# A helical minibinder against a PTS fructose transporter subunit IIA

The starting design was an 87-residue, four-helix minibinder against subunit IIA of a PTS fructose transporter from Bacillota. Its third helix lay across a largely hydrophobic surface, flanked by the first two, while its fourth reached a more polar patch. None of these binders was made or assayed, so all structures and outcomes are predictions.

Target sequence: MIKEISQLFREDLIFIEDAKNSNEIFEKIGQKLINKGLVKKNFVKGIIEREKNYPTGMDLSVVEGQKYNVAIPHTEREYCSSKCIVFVKLKNEIEFKNMISPDESLKVKYLFMIINDENDAQVNILANIMDFITKKSNMDKLLELNDEKKIYEFITCKETVDI

Starting design: MSERLRRIFEETARDGEEWVKRLLRERDLSPKELLKAAEAEAKRYYAELEPDIKELGPIALQKIHLYAIFIFQTAADIYGEEFRRAR

Predicted starting complex, target first:
């Protein structure tokens, strides 16, 4: 649960998607963000180029019981028109490069795409995402959930009311 | 997240930023040369903390990734488009 930054998540920014590669998922999600006025028209170009040059894939396999990897794609503030976080659960894993060893590839299941038009270091956002994804119980729950609303409620620490 | 953890991560981010700034005060590097040095430093930091992942849990893994992010972010802030295209 990411309580400290929960206001940066929106129910309409939780996606369950399929894609062949990172460019395709950035195009699919990026067009939706453009349509919502959350990013500039050149955002897709910006995030594709940024991911190519600064890979954001994180190998979480060193955490006991952790089976799936995460990427945190982001781009420069001039491509953004808002401050929010987009969550994507990929139906099938796709390749990202390893942030630490960019010559190596990782299979990634989840994206936390960071949209930020403010001039700040983002330490709080990054630290909270990393704290969340390195807890096995959180990742087990995300794997179990296949409903965007339930994922949103879980990530934002809202009490779930069974209806 | 606890205040202690927040401070650890803030310090880690600053360490990454300061590593880049110190390197550039000492050496006149092109964006591509800085990228190679940054990659090597991220790997060095990983190797330093990797034993702690098994013994101390995921805090070390979080620090490893945060350090790398802030090295590359600081380099991009200094060099802009030249660094973004260096790889």
């Amino acid at each position: 649960m990411i309580k400290e930054i929960s206001q940066l998540f929106r129910e309409d920014l939780i996606f369950i998607e399929d894609a062949k590669n990172s460019n395709e998922i950035f195009e699919k999600i990026g067009q939706k963000l453009i349509n919502k006025g959350l990013v500039k028209k050149n955002f897709v170009k910006g995030i594709i180029e940024r991911e190519k040059n600064y890979p954001t894939g994180m190998d979480l396999s060193v955490v006991e019981g952790q089976k799936y990897n995460v990427a945190i794609p982001h781009t420069e503030r001039e491509y953004c028109s808002s401050k929010c976080i987009v969550f994507v659960k990929l139906k099938n894993e796709i390749e990202f490069k390893n942030m630490i060893s960019p010559d190596e590839s990782l299979k990634v299941k989840y994206l936390f795409m960071i949209i930020n038009d403010e001039n700040d270091a983002q330490v709080n956002i990054l630290a909270n995402i990393m704290d969340f994804i390195t807890k096995k119980s959180n990742m087990d729950k995300l794997l179990e959930l296949n409903d965007e609303k339930k994922i949103y409620e879980f990530i934002t620490c809202k009490e779930t009311v069974d209806i | 997240m606890s205040e202690r953890l927040r401070r650890i991560f803030e310090e880690t981010a600053r360490d990454g930023e300061e590593w880049v700034k110190r390197l550039l005060r000492e050496r006149d590097l092109s964006p591509k040369e800085l990228l190679k040095a940054a990659e090597a430093e991220a790997k060095r930091y990983y190797a330093e903390l990797e034993p702690d992942i098994k013994e101390l849990g995921p805090i070390a893994l979080q620090k490893i990734h945060l350090y790398a992010i802030f090295i590359f972010q600081t380099a991009a802030d200094i060099y802009g488009e030249e660094f973004r295209r260096a790889r």

Each candidate was compared with the reference, the best design up to that point. Throughout, mutated residues belong to the binder, and the residues they contact belong to the target.

## Helix 3 and the polar patch

The first candidate had isoleucine in place of His65, which lay against the target's Met58, Met99, Ile100 and Met130, and valine in place of Phe83, which rested on Tyr54. The modelled interface deteriorated. Ile65 kept the methionines but lost Ile100, and Val83 left Tyr54, suggesting that both branched side chains lacked reach.

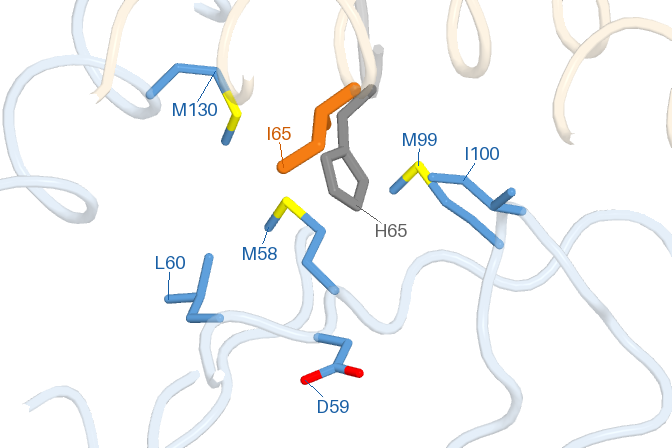
Isoleucine (orange) in place of His65 (gray), with target residues in blue, including Met58, Met99, Ile100 and Met130. Dashes in these pictures mark polar contacts in a single prediction; the text follows the consensus of the predictions, so the two can differ.

Next came proline in place of Lys43, leucine in place of Gln62, valine in place of Ile64 and glutamine in place of Arg85. Lys43 had touched Ser101 and Ile64 had touched Ile100; Gln62 had met Met130 and hydrogen-bonded to Thr134, and Arg85 had paired with Glu49. The set was predicted to be strongly deleterious, and the binder could not be placed reliably. Proline may have disrupted helix 2.

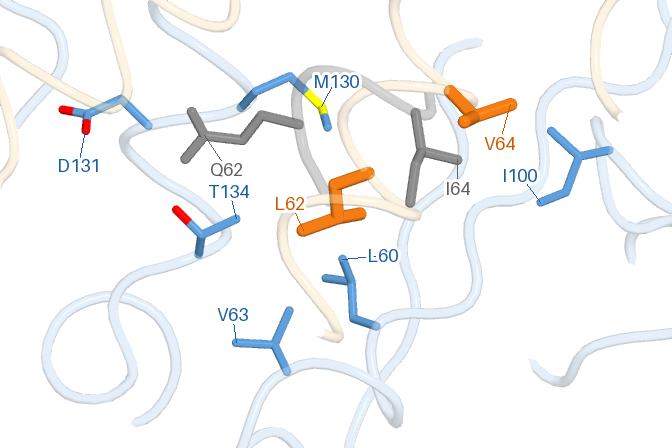
Leucine in place of Gln62 and valine in place of Ile64, near target Ile100, Met130 and Thr134.

Arg6 formed a salt bridge with the target's Glu4, and Arg84 formed one with Glu76 while also engaging Asn53 and Tyr54. A candidate put asparagine in place of Arg6 and lysine in place of Arg84, plus lysine for the noncontacting Glu39 and aspartate for Glu81, near the like-charged Glu49. The predicted effect was deleterious. Both salt bridges disappeared, and a new contact between Lys39 and target Pro102 apparently did not compensate.

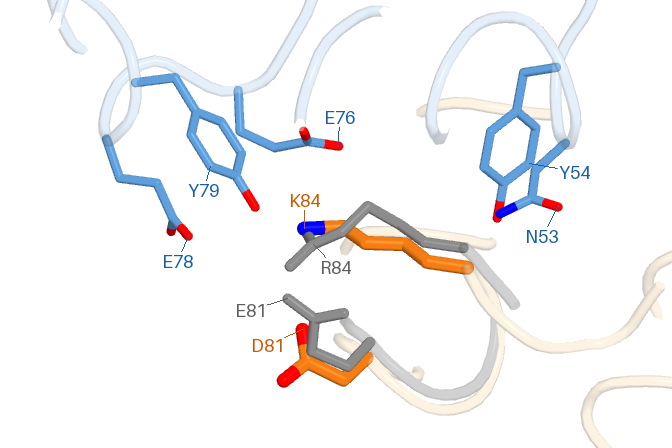
Lysine in place of Arg84 and aspartate in place of Glu81, near target Tyr54 and Glu76.

Phenylalanine went in place of Gln62, the partner of Met130 and Thr134, with isoleucine in place of Phe70, which covered Ala121, Val123 and Leu126. The modelled interface deteriorated sharply. Phe62 added Asp131 but gave up the hydrogen bond, while Ile70 only grazed Val123. That loss of hydrophobic cover probably contributed.

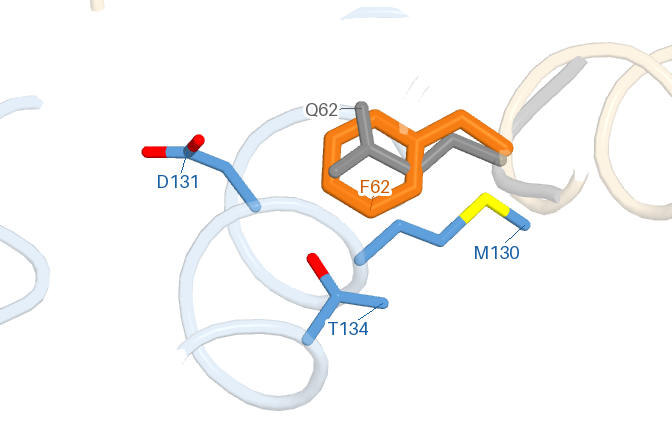
Phenylalanine in place of Gln62, beside target Met130, Asp131 and Thr134.

Another candidate had tyrosine in place of both Phe9, which touched Ala127, and Arg84, which paired with Glu76. It also had leucine in place of Gln62, the Thr134 partner, and valine in place of Leu66, which lay on Leu126 and Met130. This was predicted to be strongly deleterious. Tyr9 now met Val123 and Tyr84 met Tyr54, but Leu62 made only glancing contacts and Val66 no lasting ones, suggesting a loosened helix 3.

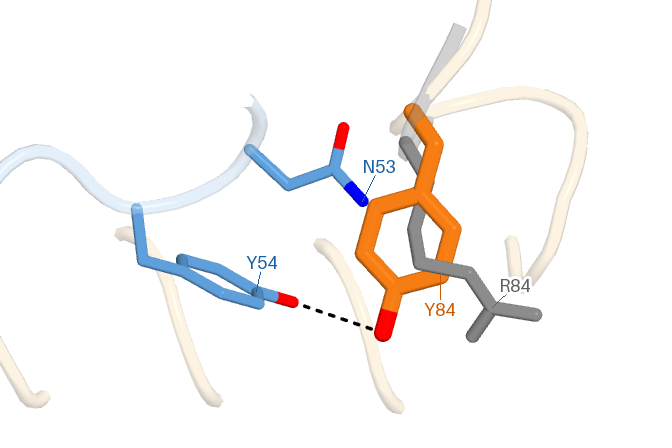
Tyrosine in place of Arg84 near target Asn53 and Tyr54, with the old binder overlaid on the new pose.

Tryptophan in place of Arg84 came with lysine for Arg6, glutamine for Pro58 and leucine for Phe70. The old residues' partners included Glu76, Glu4, Thr134 and Val123, respectively. In the model, the interface deteriorated. Trp84 spread over Glu49, Arg50, Tyr54, Glu76 and Tyr79, and Gln58 hydrogen-bonded to the Thr134 backbone. However, Lys6 and Leu70 scarcely reached their partners, which may have outweighed those gains.

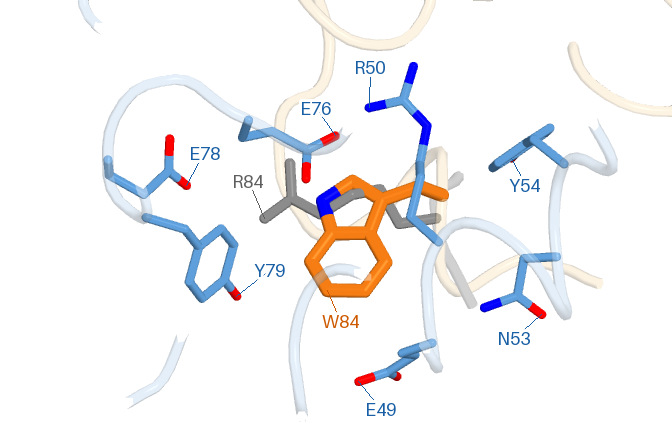
Tryptophan in place of Arg84, among target Glu49, Arg50, Tyr54, Glu76 and Tyr79.

## The methionine-rich surface and its rim

The next candidate had tryptophan in place of His65, which sat among Ile100 and the target's methionines, and methionine in place of Leu66, which touched Leu126 and Met130. The pair was predicted to be beneficial and became the reference. Both kept the old partners, with Trp65 adding Leu60, Ile133 and Thr134, and Met66 adding Val123 and Ala127. A broad ring beside a flexible chain probably filled this nonpolar surface better, though neither was tried alone.

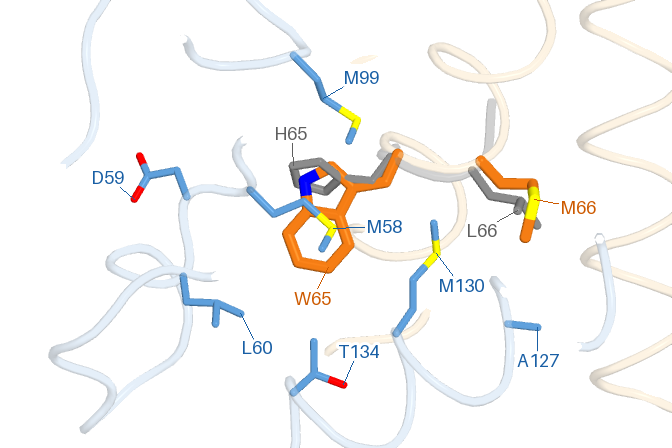
Tryptophan in place of His65 and methionine in place of Leu66, against target Met58, Leu60, Met99 and Met130.

On this reference, tyrosine went in place of both Arg6, which engaged Glu4 and Asn124, and Arg84, which engaged Asn53 and Glu76. The prediction was neutral, so the arginines stayed. Tyr6 hydrogen-bonded to Glu4 and Asn128, and Tyr84 to the backbone of Gly46 and Arg50. Together with ring packing, these bonds plausibly offset the lost salt bridges.

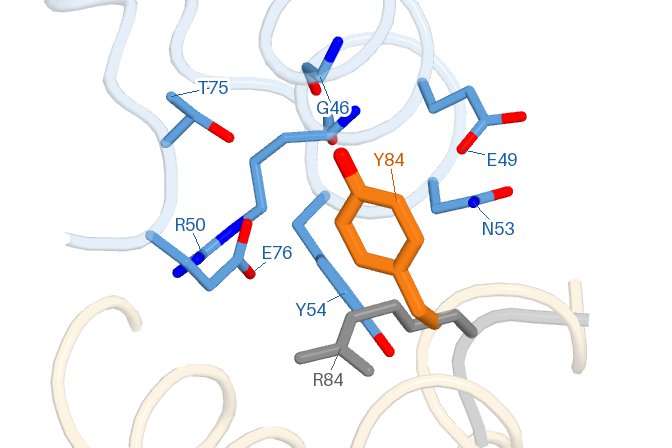
Tyrosine in place of Arg84, near target Gly46, Arg50, Tyr54 and Glu76.

Glutamate in place of Lys43, which touched Ser101, was paired with glutamine in place of Pro58, which touched Thr134. The modelled interface deteriorated. Gln58 added Val63, while Glu43 only brushed Ile100 and Ser101. These small changes do not clearly explain the result.

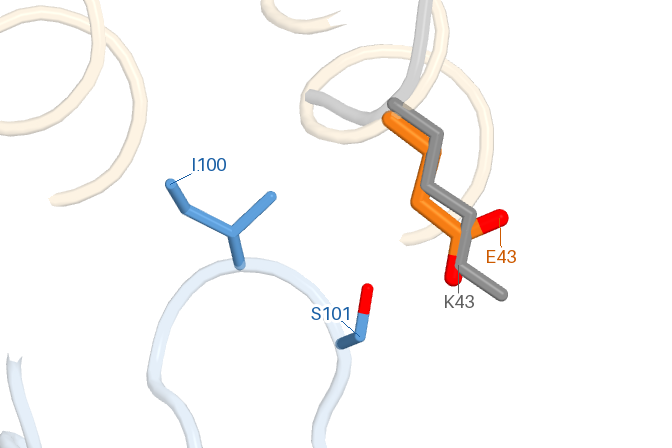
Glutamate in place of Lys43, beside target Ile100 and Ser101.

Methionine in place of Gln62, on Met130 and Thr134, came with leucine in place of Phe9, on Ala127. Valine also replaced both Leu23, which had no steady contact, and Ala68, which grazed Ile100. The modelled interface improved, and all four mutations entered the reference. Met62 lay along Met130, Asp131 and Thr134, Leu9 kept Ala127, and Val68 grazed Met99. The binder's Met1 and Leu5 also gained Asp131, so closer seating of helix 1 may have helped, although no single mutation can be credited.

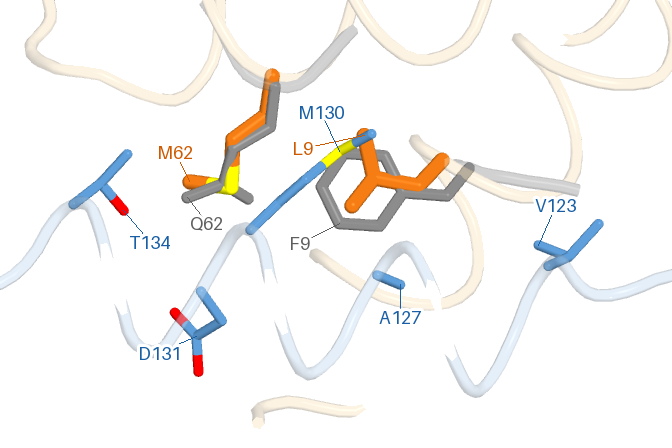
Methionine in place of Gln62 and leucine in place of Phe9, along target Ala127, Met130, Asp131 and Thr134.

Tryptophan then went in place of Met62, on Met130, Asp131 and Thr134. With it came lysine for Arg6, methionine for Tyr46 and tyrosine for Arg85, whose partners were Glu4, Ile100 and Glu49, respectively. The combination was predicted to be deleterious. Every position kept its partners and Trp62 added hydrogen bonds, but the Glu49 salt bridge vanished and helix 1 lost Asp131. Perhaps the bulky ring crowded that helix away.

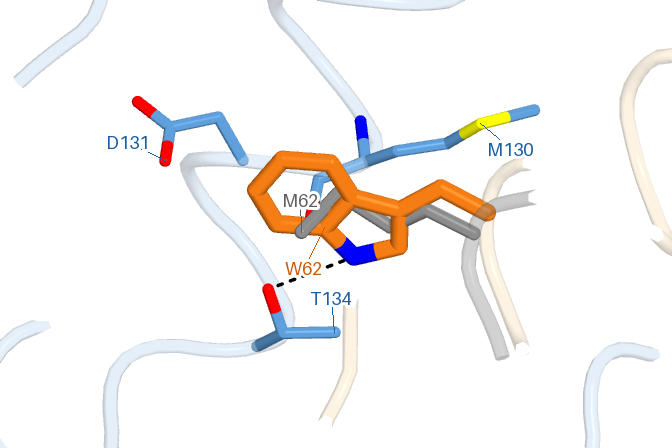
Tryptophan in place of Met62, against target Met130, Asp131 and Thr134.

A further candidate put glutamine in place of Met62 at that same site, and isoleucine in place of Met66, which spanned Val123, Leu126, Ala127 and Met130. It added glycine for Pro58, on Thr134, and glutamate for the noncontacting Asp52. The interface deteriorated in the model. Gln62 held only Met130, Ile66 lost Val123 and Ala127, and Gly58 hardly reached Thr134. Thinner packing along this target helix was the likely cause.

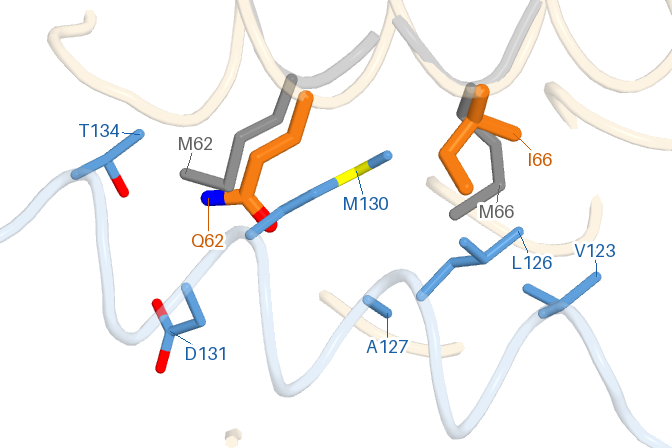
Isoleucine in place of Met66 and glutamine in place of Met62, near target Leu126, Met130 and Asp131.

Phenylalanine in place of Trp65, whose contacts extended to Leu60, Ile133 and Thr134, was combined with glycine for Pro58, isoleucine for Met66 and lysine for Arg85. Those three had met Thr134, the Val123 to Met130 stretch and Glu49, respectively. The predicted effect was deleterious. Phe65 reached only histidine's former partners, Ile66 kept just Leu126, and Gly58 and Lys85 made faint contacts. The central surface was probably underfilled.

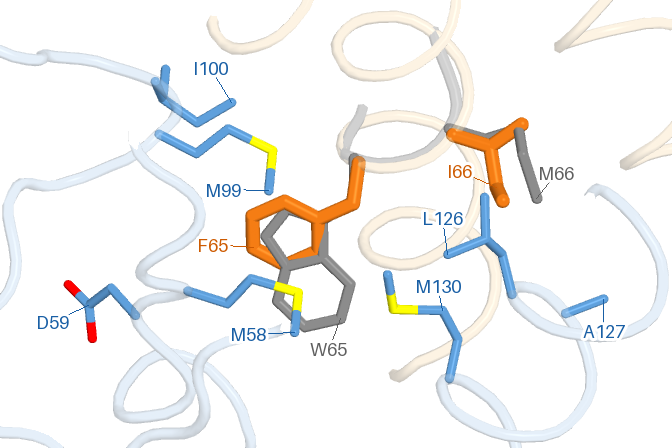
Phenylalanine in place of Trp65 and isoleucine in place of Met66, near target Met58, Met99, Leu126 and Met130.

Histidine in place of Trp65 and valine in place of Met66 altered the same pair on the Met130 surface. Alongside came tyrosine for Leu9, on Ala127, and aspartate for Gln73, which brushed Arg50 and Gln122. The modelled interface deteriorated. His65 kept only Met58, Met99 and Ile100, and Val66 lost steady contact. Asp73 gained a salt bridge to Arg50 and a hydrogen bond to His74, apparently too little to replace the packing.

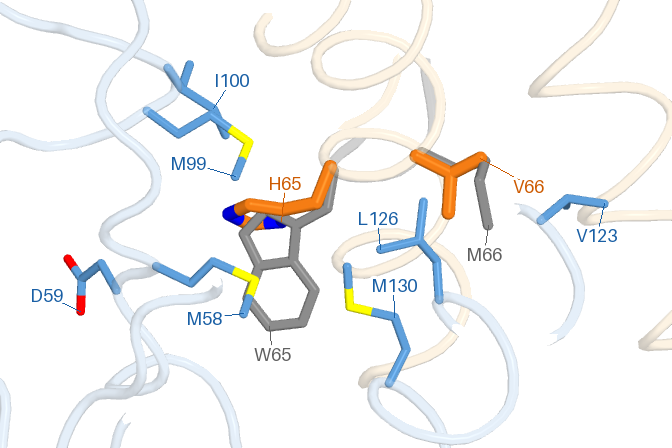
Histidine in place of Trp65 and valine in place of Met66, near target Met58, Met99, Ile100 and Leu126.

## The far end of helix 3 and the periphery

Tryptophan in place of Ile69, on Met99 and Leu126, came with isoleucine in place of Phe72, on Tyr54. Tyrosine also replaced Arg84, the Glu76 partner, and histidine replaced Arg87, by then without steady contact. The set was predicted to be neutral and was not kept. Trp69 added Thr56, Met58, Ile72 and His74, while the new isoleucine held Tyr54. Losing the salt bridges to Glu76 and Glu49 may have cancelled any gain.

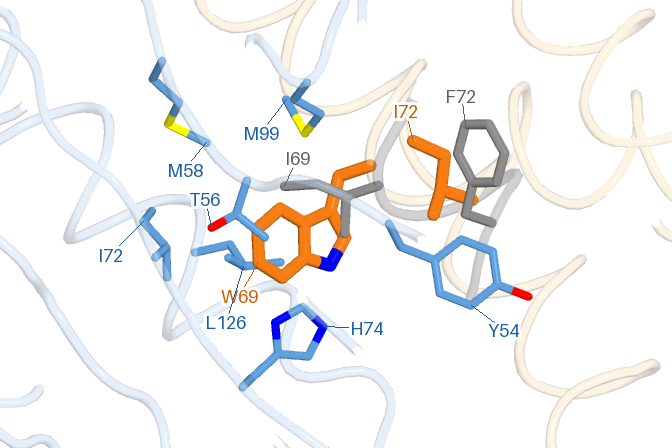
Tryptophan in place of Ile69 and isoleucine in place of Phe72, near target Tyr54, Met58, His74 and Met99.

Methionine went in place of both Ile69, on Met99 and Leu126, and Phe70, on Ala121 and Val123. Valine replaced Ile64, on Ile100, and histidine replaced Phe83, on Tyr54. The modelled interface held about level, leaving the reference unchanged. Met69 added the target's Ile72, Met70 kept Val123, Val64 kept Ile100 and His83 disengaged, so gains and losses seemingly balanced.

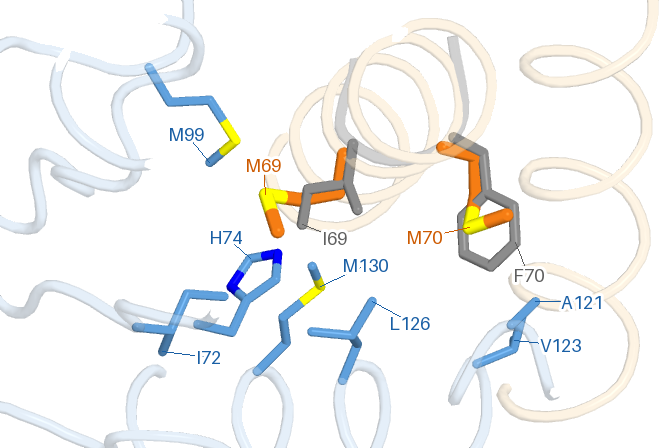
Methionine in place of Ile69 and Phe70, near target Ile72, Met99, Val123 and Leu126.

Isoleucine in place of Leu24 and leucine in place of Asp52 changed two positions without steady target contacts. They were predicted to be neutral and were not adopted. Neither new side chain engaged the target, which probably explains why.

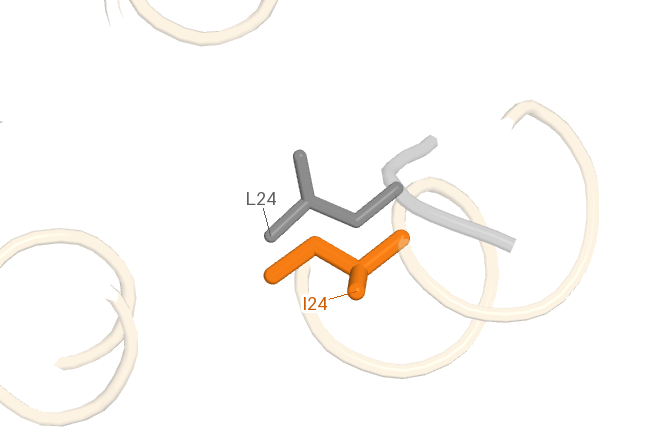
Isoleucine in place of Leu24, with no target residue close enough to show.

Alanine in place of Glu10, which touched Val123, was tried with leucine in place of Arg84, the Glu76 partner. The predicted effect was neutral, and the reference stood. Ala10 only skimmed Val123, while Leu84 rested on Arg50, Tyr54 and Glu76 and kept the backbone hydrogen bond to Asn53. Packing apparently could substitute for charge here.

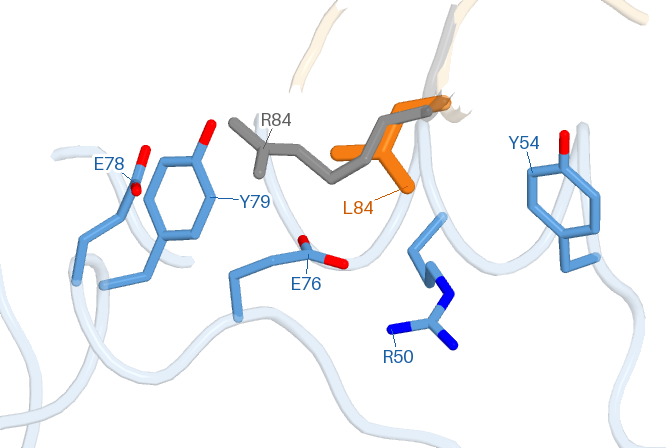
Leucine in place of Arg84, among target Arg50, Tyr54 and Glu76.

## The whole interface

The best design overall carried Leu9, Val23, Met62, Trp65, Met66 and Val68. It was predicted to improve on the start, with a confidently modelled interface.

Final design: MSERLRRILEETARDGEEWVKRVLRERDLSPKELLKAAEAEAKRYYAELEPDIKELGPIALMKIWMYVIFIFQTAADIYGEEFRRAR

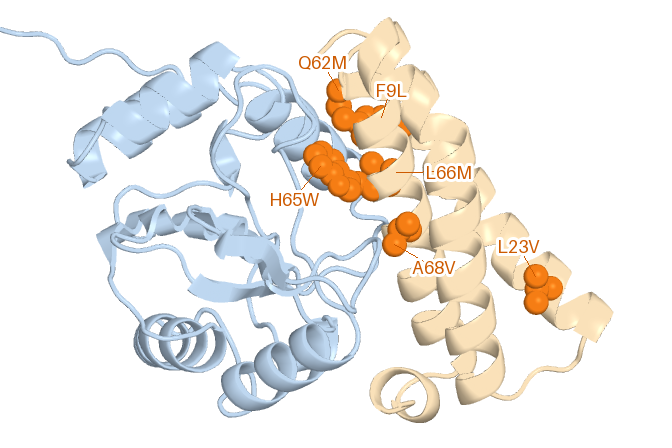
The final complex, with the target pale blue, the binder pale orange and the mutated side chains as orange spheres.

The predictions favored large hydrophobic side chains on binder helix 3: tryptophan at 65 among the target's Met58, Met99 and Met130, and flexible methionines at 62 and 66 along its Val123 to Thr134 helix. The binder's Ile69 and Phe70 extended this packing, its Phe72 and Phe83 covered target Tyr54, and its Arg6 and Arg85 paired with acidic target residues at the rim. Position 69 had room for larger nonpolar residues, and 84 accepted tyrosine or leucine, without net gain.

The predictions disfavored designs with smaller residues at 65, valine or isoleucine at 66, aromatics or leucine at 62, leucine or isoleucine at 70, or replacements for Pro58 or Lys43. Because mutations always came in groups, these preferences remain inferences. Overall, the models favored keeping the hydrophobic center filled over adding polar contacts around it.